Edits to a minibinder against a Malvaceae TF-B3 domain-containing protein

The binder covers a surface formed mainly by the C-terminal strands, loops and helical residues of its target, a TF-B3 domain-containing protein from Malvaceae, with an N-terminal loop alongside. All structures and binding outcomes here are computed predictions, not measurements.

Target sequence: MGVPPLYSETNEIFSKDLSETDVGVRLSFPMKALKVFQFLEGENKMEFEAADGIGKRWIFGLSKRKARHPKPVLSSGWLAYVRAKGLQIKDRFVLYGDLDNLSTKKRFRVRAQRKVRRPIKLFGKEIHVEEVWVDVEELEGLKREVSRSIL

Starting binder sequence: HFARELREIMREFESLLREIESSPSARRDSEMLYAIALIRAILRELRKIARGAEISLSPSEILAEGRSWFSELRRLYRRFLRRVRRRAASQ

Computed backbone of the complex, before any changes:
């Protein structure tokens, strides 16, 4: 269990449930999130750095088209992130930003989450606990706590 | 007797749930999100039992399991509070 440096101090820019193309090729980037990034004049590509939930830094390439429909995507760095986190279709990707960055450049954080809905026995009955999003890095720890409680 | 003890356990779970849900930090914590879901599931089952749902467990077994779950969930919450304190101290 790691505590990211910006864990409690930033706003969510967006979250997205991953499609097959997102997992296999590139992340389709929401148009609404594009507003927090400033491309150099005439440029349609940039890089940004983000820290994950265990403190590892990732560099992502964000690109858009110069047309009426920019269709932004994360391409470089994205598949390496997918592989490192073991992301699957319908897992959730979350981008956070420090919208109040007064000291330096904007700081970003990313989280990779999976919906958990494992059955548990309550009072002699098998019950499906309500689905919740859990950081993929912490699935092992959470499973241990629940198993111990059952005993 | 059983009905009084059952209501007491349910009130304890409800109080813990309110405390966890009122914390913005808890709403961003994976263990606490699962704890919230689990407390809600436990309360649903206890409410059914309180309404007379048929169950193979004895009253003492129901109460013992309820208390065991509460103890574990409170332990998870205390662990969360330590994480919040450690994070604040590192800033």
């Amino acid at each position: 269990m790691g505590v990211p440096p910006l864990y409690s101090e930033t706003n969510e820019i967006f979250s997205k449930d991953l499609s097959e193309t997102d997992v296999g090729v590139r992340l389709s980037f929401p148009m609404k999130a594009l507003k927090v990034f400033q491309f150099l004049e005439g440029e349609n590509k940039m890089e940004f750095e983000a820290a994950d939930g265990i403190g590892k830094r990732w560099i992502f390439g964000l690109s858009k088209r110069k047309a009426r429909h920019p269709k932004p995507v994360l391409s470089s760095g994205w598949l390496a992130y997918v592989r490192a986190k073991g992301l699957q279709i319908k897992d959730r990707f979350v981008l956070y930003g420090d919208l109040d960055n007064l000291s330096t450049k904007k700081r970003f954080r990313v989280r990779a989450q999976r919906k958990v809905r494992r059955p548990i026995k309550l009072f002699g009955k098998e019950i499906h606990v309500e689905e919740v999003w859990v950081d993929v890095e912490e699935l092992e720890g959470l499973k241990r706590e629940v198993s111990r409680s059952i005993l | 007797h059983f009905a009084r003890e059952l209501r007491e356990i349910m009130r304890e779970f409800e109080s813990l749930l309110r405390e966890i849900e009122s914390s913005p930090s808890a709403r961003r914590d994976s263990e606490m999100l699962y704890a919230i879901a689990l407390i809600r599931a436990i309360l649903r089952e206890l409410r059914k039992i309180a309404r007379g749902a048929e169950i193979s467990l004895s009253p003492s077994e129901i109460l013992a399991e309820g208390r065991s779950w509460f103890s574990e969930l409170r332990r998870l919450y205390r662990r969360f509070l330590r994480r919040v304190r450690r994070r604040a101290a590192s800033q």

The binder has 91 residues, so any higher number belongs to the target; the target's N-terminal residues are identified as such. Each mutant is made from, and compared with, the best design so far, called the parent.

Mutant 1. The R75A/R86F variant is predicted to keep about the affinity of the parent. Both edits remove a positive charge from helix 4, but neither design can be placed reliably on the target, so there are no contacts to interpret. The parent stays.

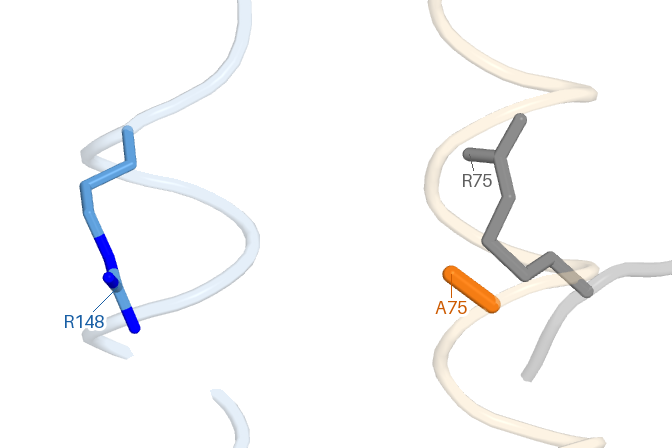
R75A is shown with target Arg148, with the old side chain gray, the new one orange and the target blue. In every panel, a dashed line is a polar contact in that particular model; the description keeps to bonds found in a majority of the models.

Mutant 2. Calculations indicate that E72M favors complex formation. Where the parent has no dependable placement, Met72 in helix 4 now lies against the target's helical Glu145, Val146 and Ser149. A flexible, uncharged side chain plausibly covers Val146 without repelling Glu145. The edit is carried forward.

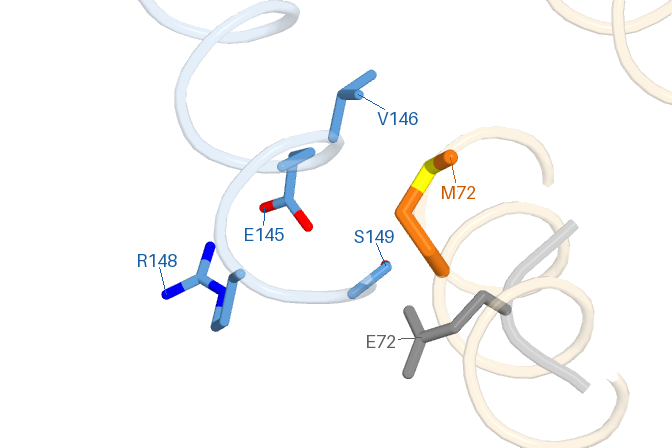
E72M is shown with target Glu145, Val146, Arg148 and Ser149.

Mutant 3. With L33A and E65Q, predicted binding moves upward. In helix 3, Ala33 only grazes Val132, against which leucine packs. In helix 4, Gln65 retains glutamate's packing and hydrogen bond to the Phe123 backbone while shedding its charge. Tyr34 also gains contact with Val146. Neither edit can be credited alone, and both are kept.

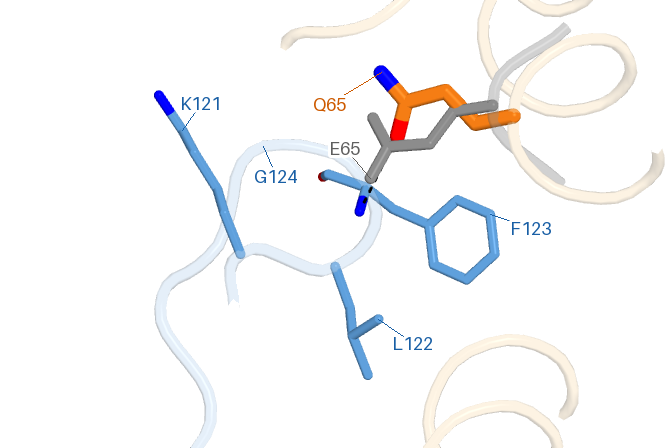
E65Q is shown with target Lys121 through Gly124.

Mutant 4. After W69L and R83K, the computed affinity is far higher. Trp69 packs against Ile120, Leu122, Val146, Ser149 and Ile150, whereas Leu69 makes only light contacts; Lys83, also in helix 4, preserves a salt bridge to Glu138. Elsewhere, Arg28 reaches target Thr10, Arg40 pairs with Glu130, and Gln65 hydrogen-bonds to the Ile150 backbone. Reduced bulk may let the binder settle better, although the edits are not separated. Both are kept.

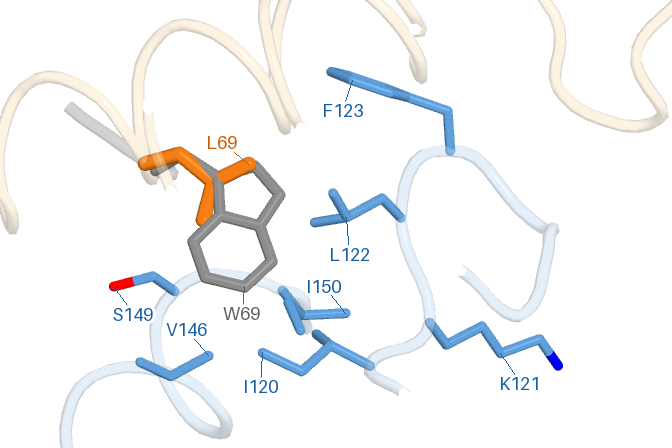
W69L is shown with target Ile120 through Phe123, Val146, Ser149 and Ile150.

Mutant 5. In modelled binding, E31V with R44E is an improvement over the parent. Val31 keeps contact with Glu138 but removes a negative charge beside it, a plausible benefit. Also in helix 3, position 44 gives up a marginal contact with His128, and Ser30 loses its hydrogen bond to Glu138. The pair is carried forward, its individual contributions unresolved.

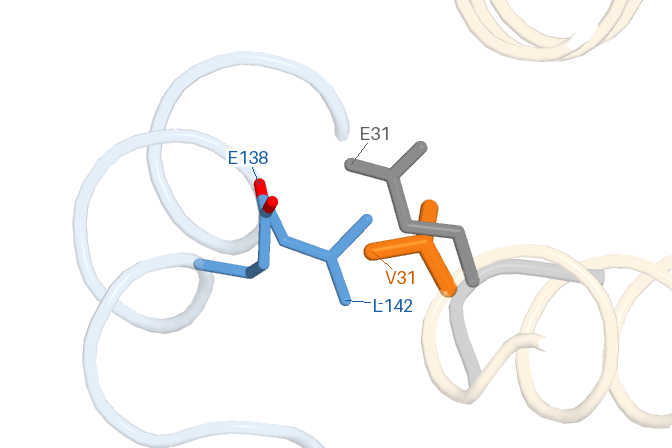
E31V is shown with target Glu138 and Leu142.

Mutant 6. The D29S/I55S variant is expected to bind about as well as the parent. Neither loop position has a lasting target contact beforehand. Ser55 adds a hydrogen bond to the Phe123 backbone, perhaps merely replacing one made by water. Neither edit is kept.

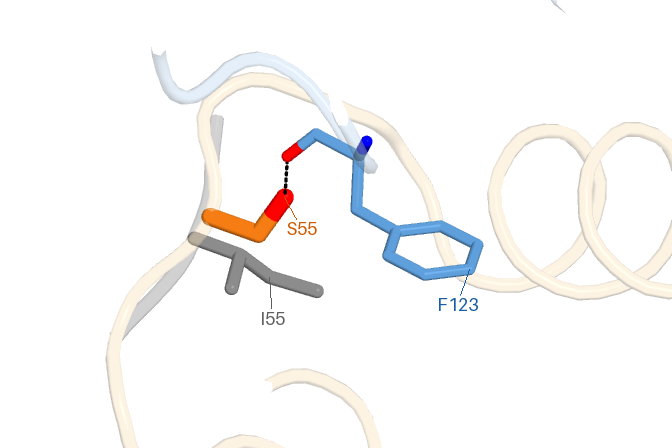
I55S is shown with target Phe123.

Mutant 7. Calculations indicate that Q65E with L69N disfavors complex formation. Glu65 still holds Phe123 but loses both the packing and the backbone hydrogen bond at Ile150. Leucine's packing against Ser149 gives way to light contacts by Asn69, whose polar amide may suit nearby Leu122, Phe123 and Ile150 poorly. The parent stays.

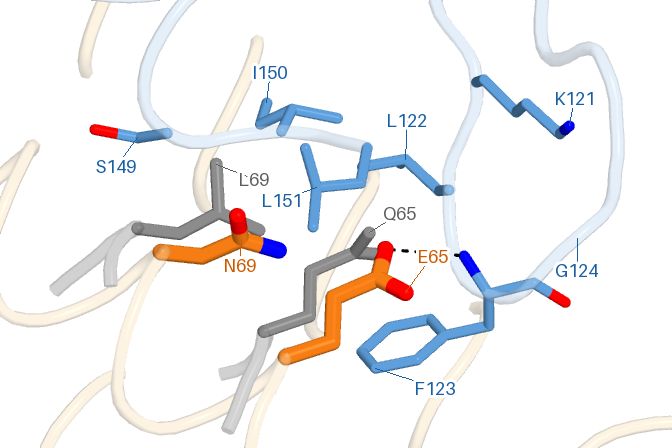
Q65E and L69N are shown with target Leu122, Phe123, Ser149 and Ile150.

Mutant 8. With S68Y and R87N, predicted binding moves downward. Ser68 packs against Ser149 and hydrogen-bonds to its backbone, while Arg87 forms a salt bridge with target Glu9. Neither replacement holds a target contact, and Gln65 releases Ile150. Either helix 4 edit could be responsible, and both are dropped.

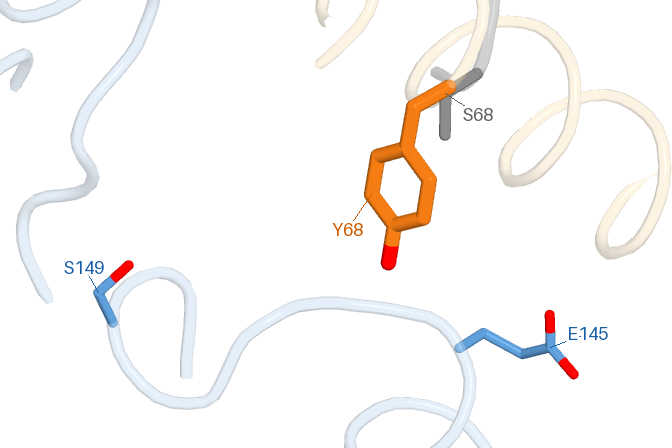
S68Y is shown with target Glu145 and Ser149.

Mutant 9. After E45R and I49V, the computed affinity is about the same. In helix 3, Arg45 trades glutamate's salt bridge with Lys125 for hydrogen bonds to the Leu122 and Phe123 backbone. The shorter Val49 no longer reaches Phe123, but Ile55 and Leu69 now do. Gains and losses may cancel, and the parent stays.

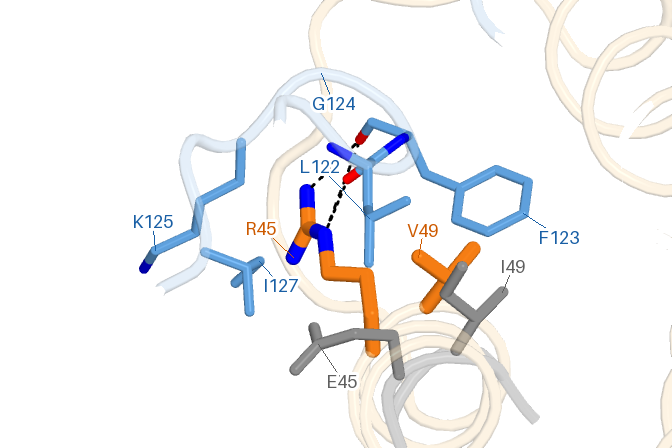
E45R and I49V are shown with target Leu122 through Lys125 and Ile127.

Mutant 10. In modelled binding, A37V with E45R is neither a clear gain nor a loss. Val37 in helix 3 rests against Val129, Glu130 and Val132, which alanine only brushes, and Arg45 again exchanges the salt bridge for backbone hydrogen bonds. The extra packing brings no evident net benefit, and neither edit is kept.

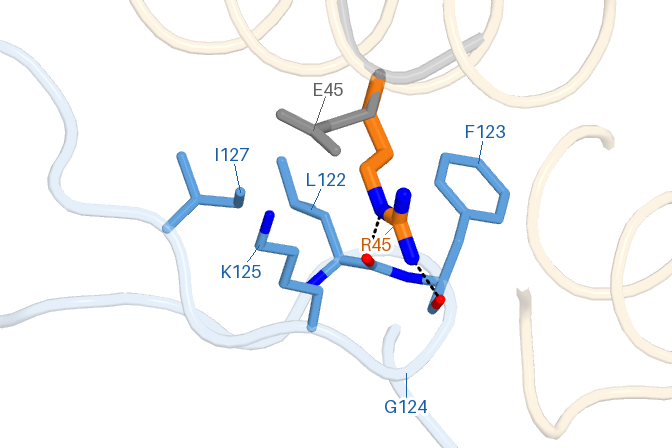
E45R is shown with target Leu122 through Lys125 and Ile127.

Mutant 11. The I42S variant is predicted to lose affinity. Ile42 in helix 3 packs against Leu122 and Phe123, which the small, polar serine scarcely reaches, and Gln65 loses its packing against Ile150. Since new contacts by Arg28, Arg75 and Leu76 do not compensate, this single edit suggests that hydrophobic bulk matters here. Ile42 stays.

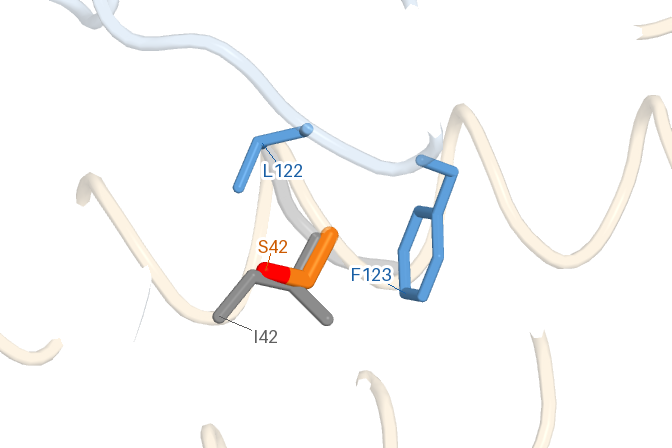
I42S is shown with target Leu122 and Phe123.

Mutant 12. Calculations indicate that A33L with E45R is roughly neutral toward complex formation. The restored Leu33 only grazes Val132, as alanine does, so size seems to matter little here. Arg45 once more replaces the Lys125 salt bridge with backbone hydrogen bonds. The parent stays.

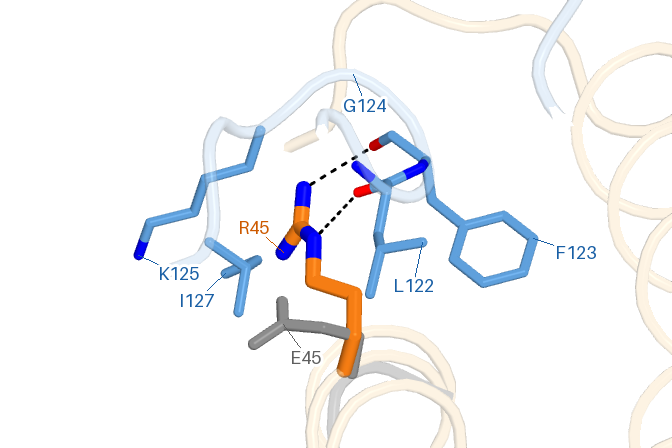
E45R is shown with target Leu122, Phe123, Lys125 and Ile127.

Mutant 13. With R28E and A41I, predicted binding moves downward. The charge reversal in helix 2 shifts position 28 from target Thr10 to target Tyr7. In helix 3, Ile41 turns alanine's light contact with Ile127 into packing. Leu69 gains Leu122, while Gln65 stops packing against Ile150. These mixed changes do not clearly explain the result, and both edits are dropped.

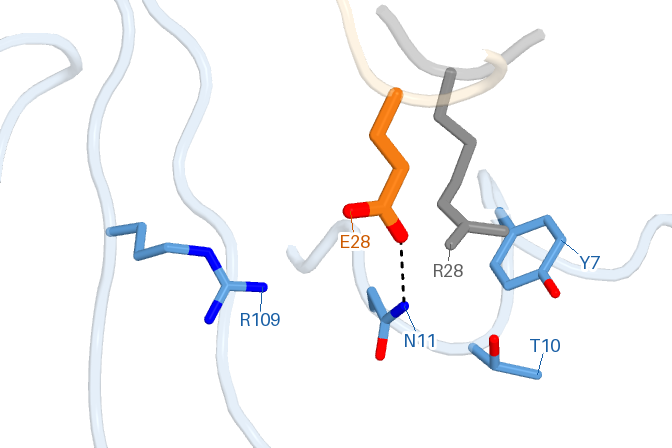
R28E is shown with target Tyr7, Thr10, Asn11 and Arg109.

Mutant 14. After I62R and L76V, the computed affinity is far lower. Ile62 packs against Phe123, which Arg62 hardly meets. Further along helix 4, Val76 trades a faint contact with Leu142 for packing against Glu145. Placing a charge in the hydrophobic group around Phe123 is a plausible cause, but it is not tested alone. The parent stays.

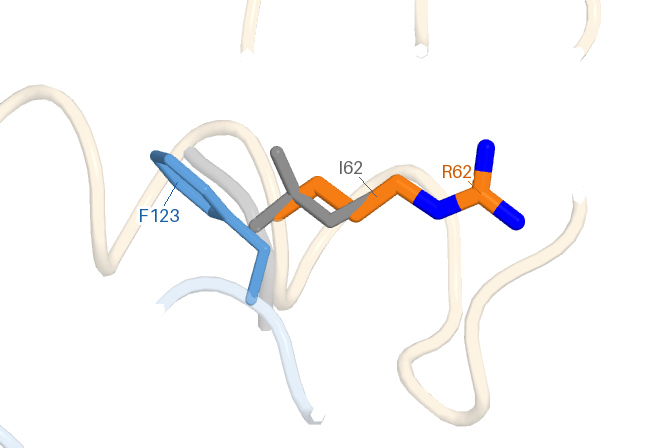
I62R is shown with target Phe123.

Mutant 15. In modelled binding, L38M with M72F is a step backward. Position 38 in helix 3 leaves Leu122 for Ile120 and Val129. Phe72 keeps methionine's partners, but Gln65 loses Ile150 and Arg75 approaches the like-charged Arg148. Both replacements are hydrophobic, which suggests that shape also matters. Neither is kept.

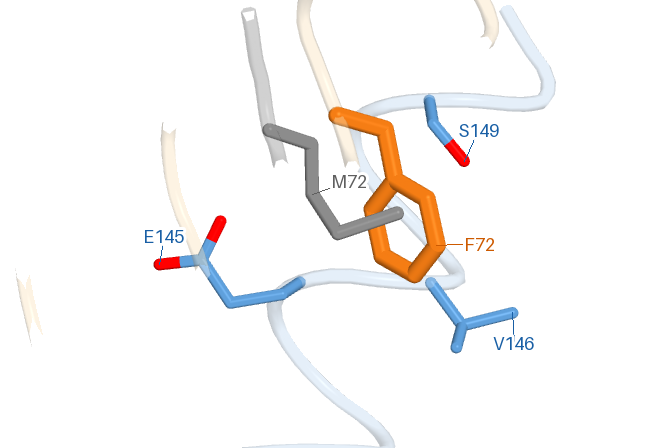
M72F is shown with target Glu145, Val146 and Ser149.

Mutant 16. The A41S/R79K variant is expected to keep about the parent's affinity. Like alanine, Ser41 only skims Leu122, Ile127 and Val129, now along with Glu130, and position 79 in helix 4 has no persistent target contact in either form. Gln65 loses its packing against Ile150, so that contact alone appears dispensable. The parent stays.

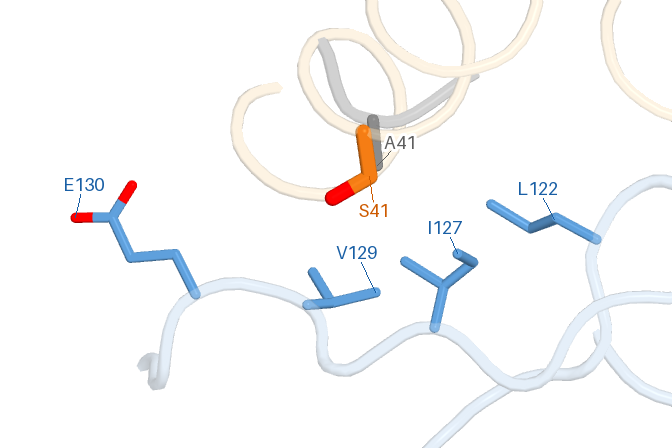
A41S is shown with target Leu122, Ile127, Val129 and Glu130.

Mutant 17. Calculations indicate that Q65E with M72E strongly disfavors complex formation. Both restore starting residues. Glu65 loses Ile150, Glu72 retains Ser149 but not Glu145 or Val146, and Ser68 loses its backbone hydrogen bond to Ser149. Lost packing and repulsion from Glu145 would agree with mutant 2, though Glu65 may contribute. Both edits are dropped.

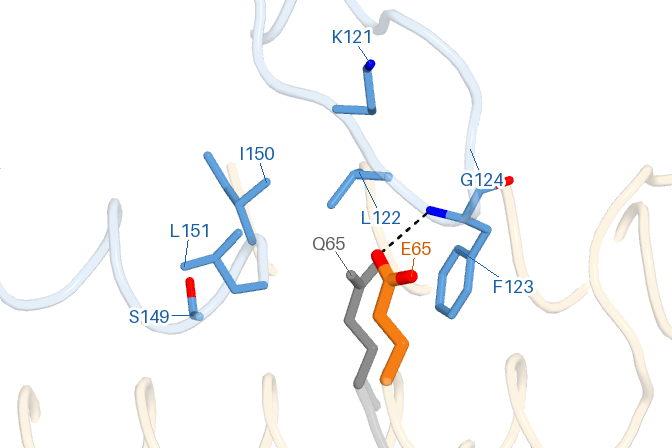
Q65E is shown with target Lys121 through Gly124, Ser149 and Ile150.

Mutant 18. With L69Y and M72H, predicted binding moves sharply downward. Tyr69 leaves Ser149 for Ile120 and Leu122, both partners of the original tryptophan. His72 hydrogen-bonds to Glu145 and meets Arg148 but abandons Val146 and Ser149. Despite new packing elsewhere, Ile42 and Glu45 lose Phe123, and Gln65 loses its hydrogen bond to Ile150. One or both rings may shift the binder's helices. The parent stays.

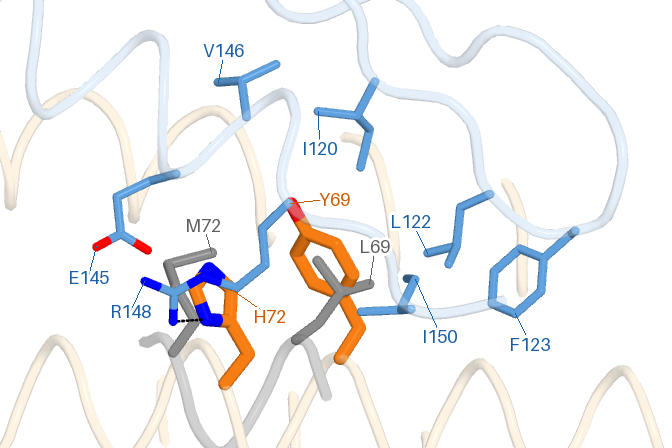
M72H and L69Y are shown with target Ile120, Leu122, Glu145, Val146 and Arg148.

The best design is mutant 5, which carries E31V, L33A, R44E, E65Q, W69L, E72M and R83K. It is predicted to bind far better than the start, through a confidently modelled interface.

Final binder sequence: HFARELREIMREFESLLREIESSPSARRDSVMAYAIALIRAILEELRKIARGAEISLSPSEILAQGRSLFSMLRRLYRRFLRKVRRRAASQ

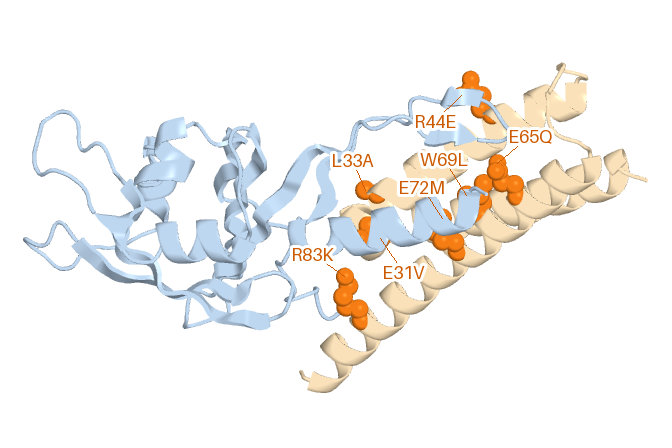
The final complex is shown with the target pale blue, the binder pale orange and side chains that differ from the start as orange spheres.

The predictions favor a binder that surrounds the target's Leu122 and Phe123 with aliphatic side chains. Leu38 and Ile42 cover Leu122, while Ile42, Leu46, Ile49, Leu57 and Ile62 gather around Phe123. Against the target's helix, they favor flexible, nonpolar Met72, medium-sized Leu69, and neutral polar residues that reach the backbone: Ser68 at Ser149, and Gln65 linking Phe123 to Ile150. Tyr34 covers Val116, Val132 and Leu142, Ser30 hydrogen-bonds to Asp135, and uncharged Val31 faces Glu138. Glu45, Arg75 and Arg87 pair with target Lys125, Glu145 and Glu9, respectively, although arginine appears tolerated at 45.

The predictions argue most directly against serine at 42 and glutamate at 72. Paired edits also suggest avoiding charge at 62, acids at 31 and 65, bulk at 68, asparagine at 69, and rings at 69 or 72.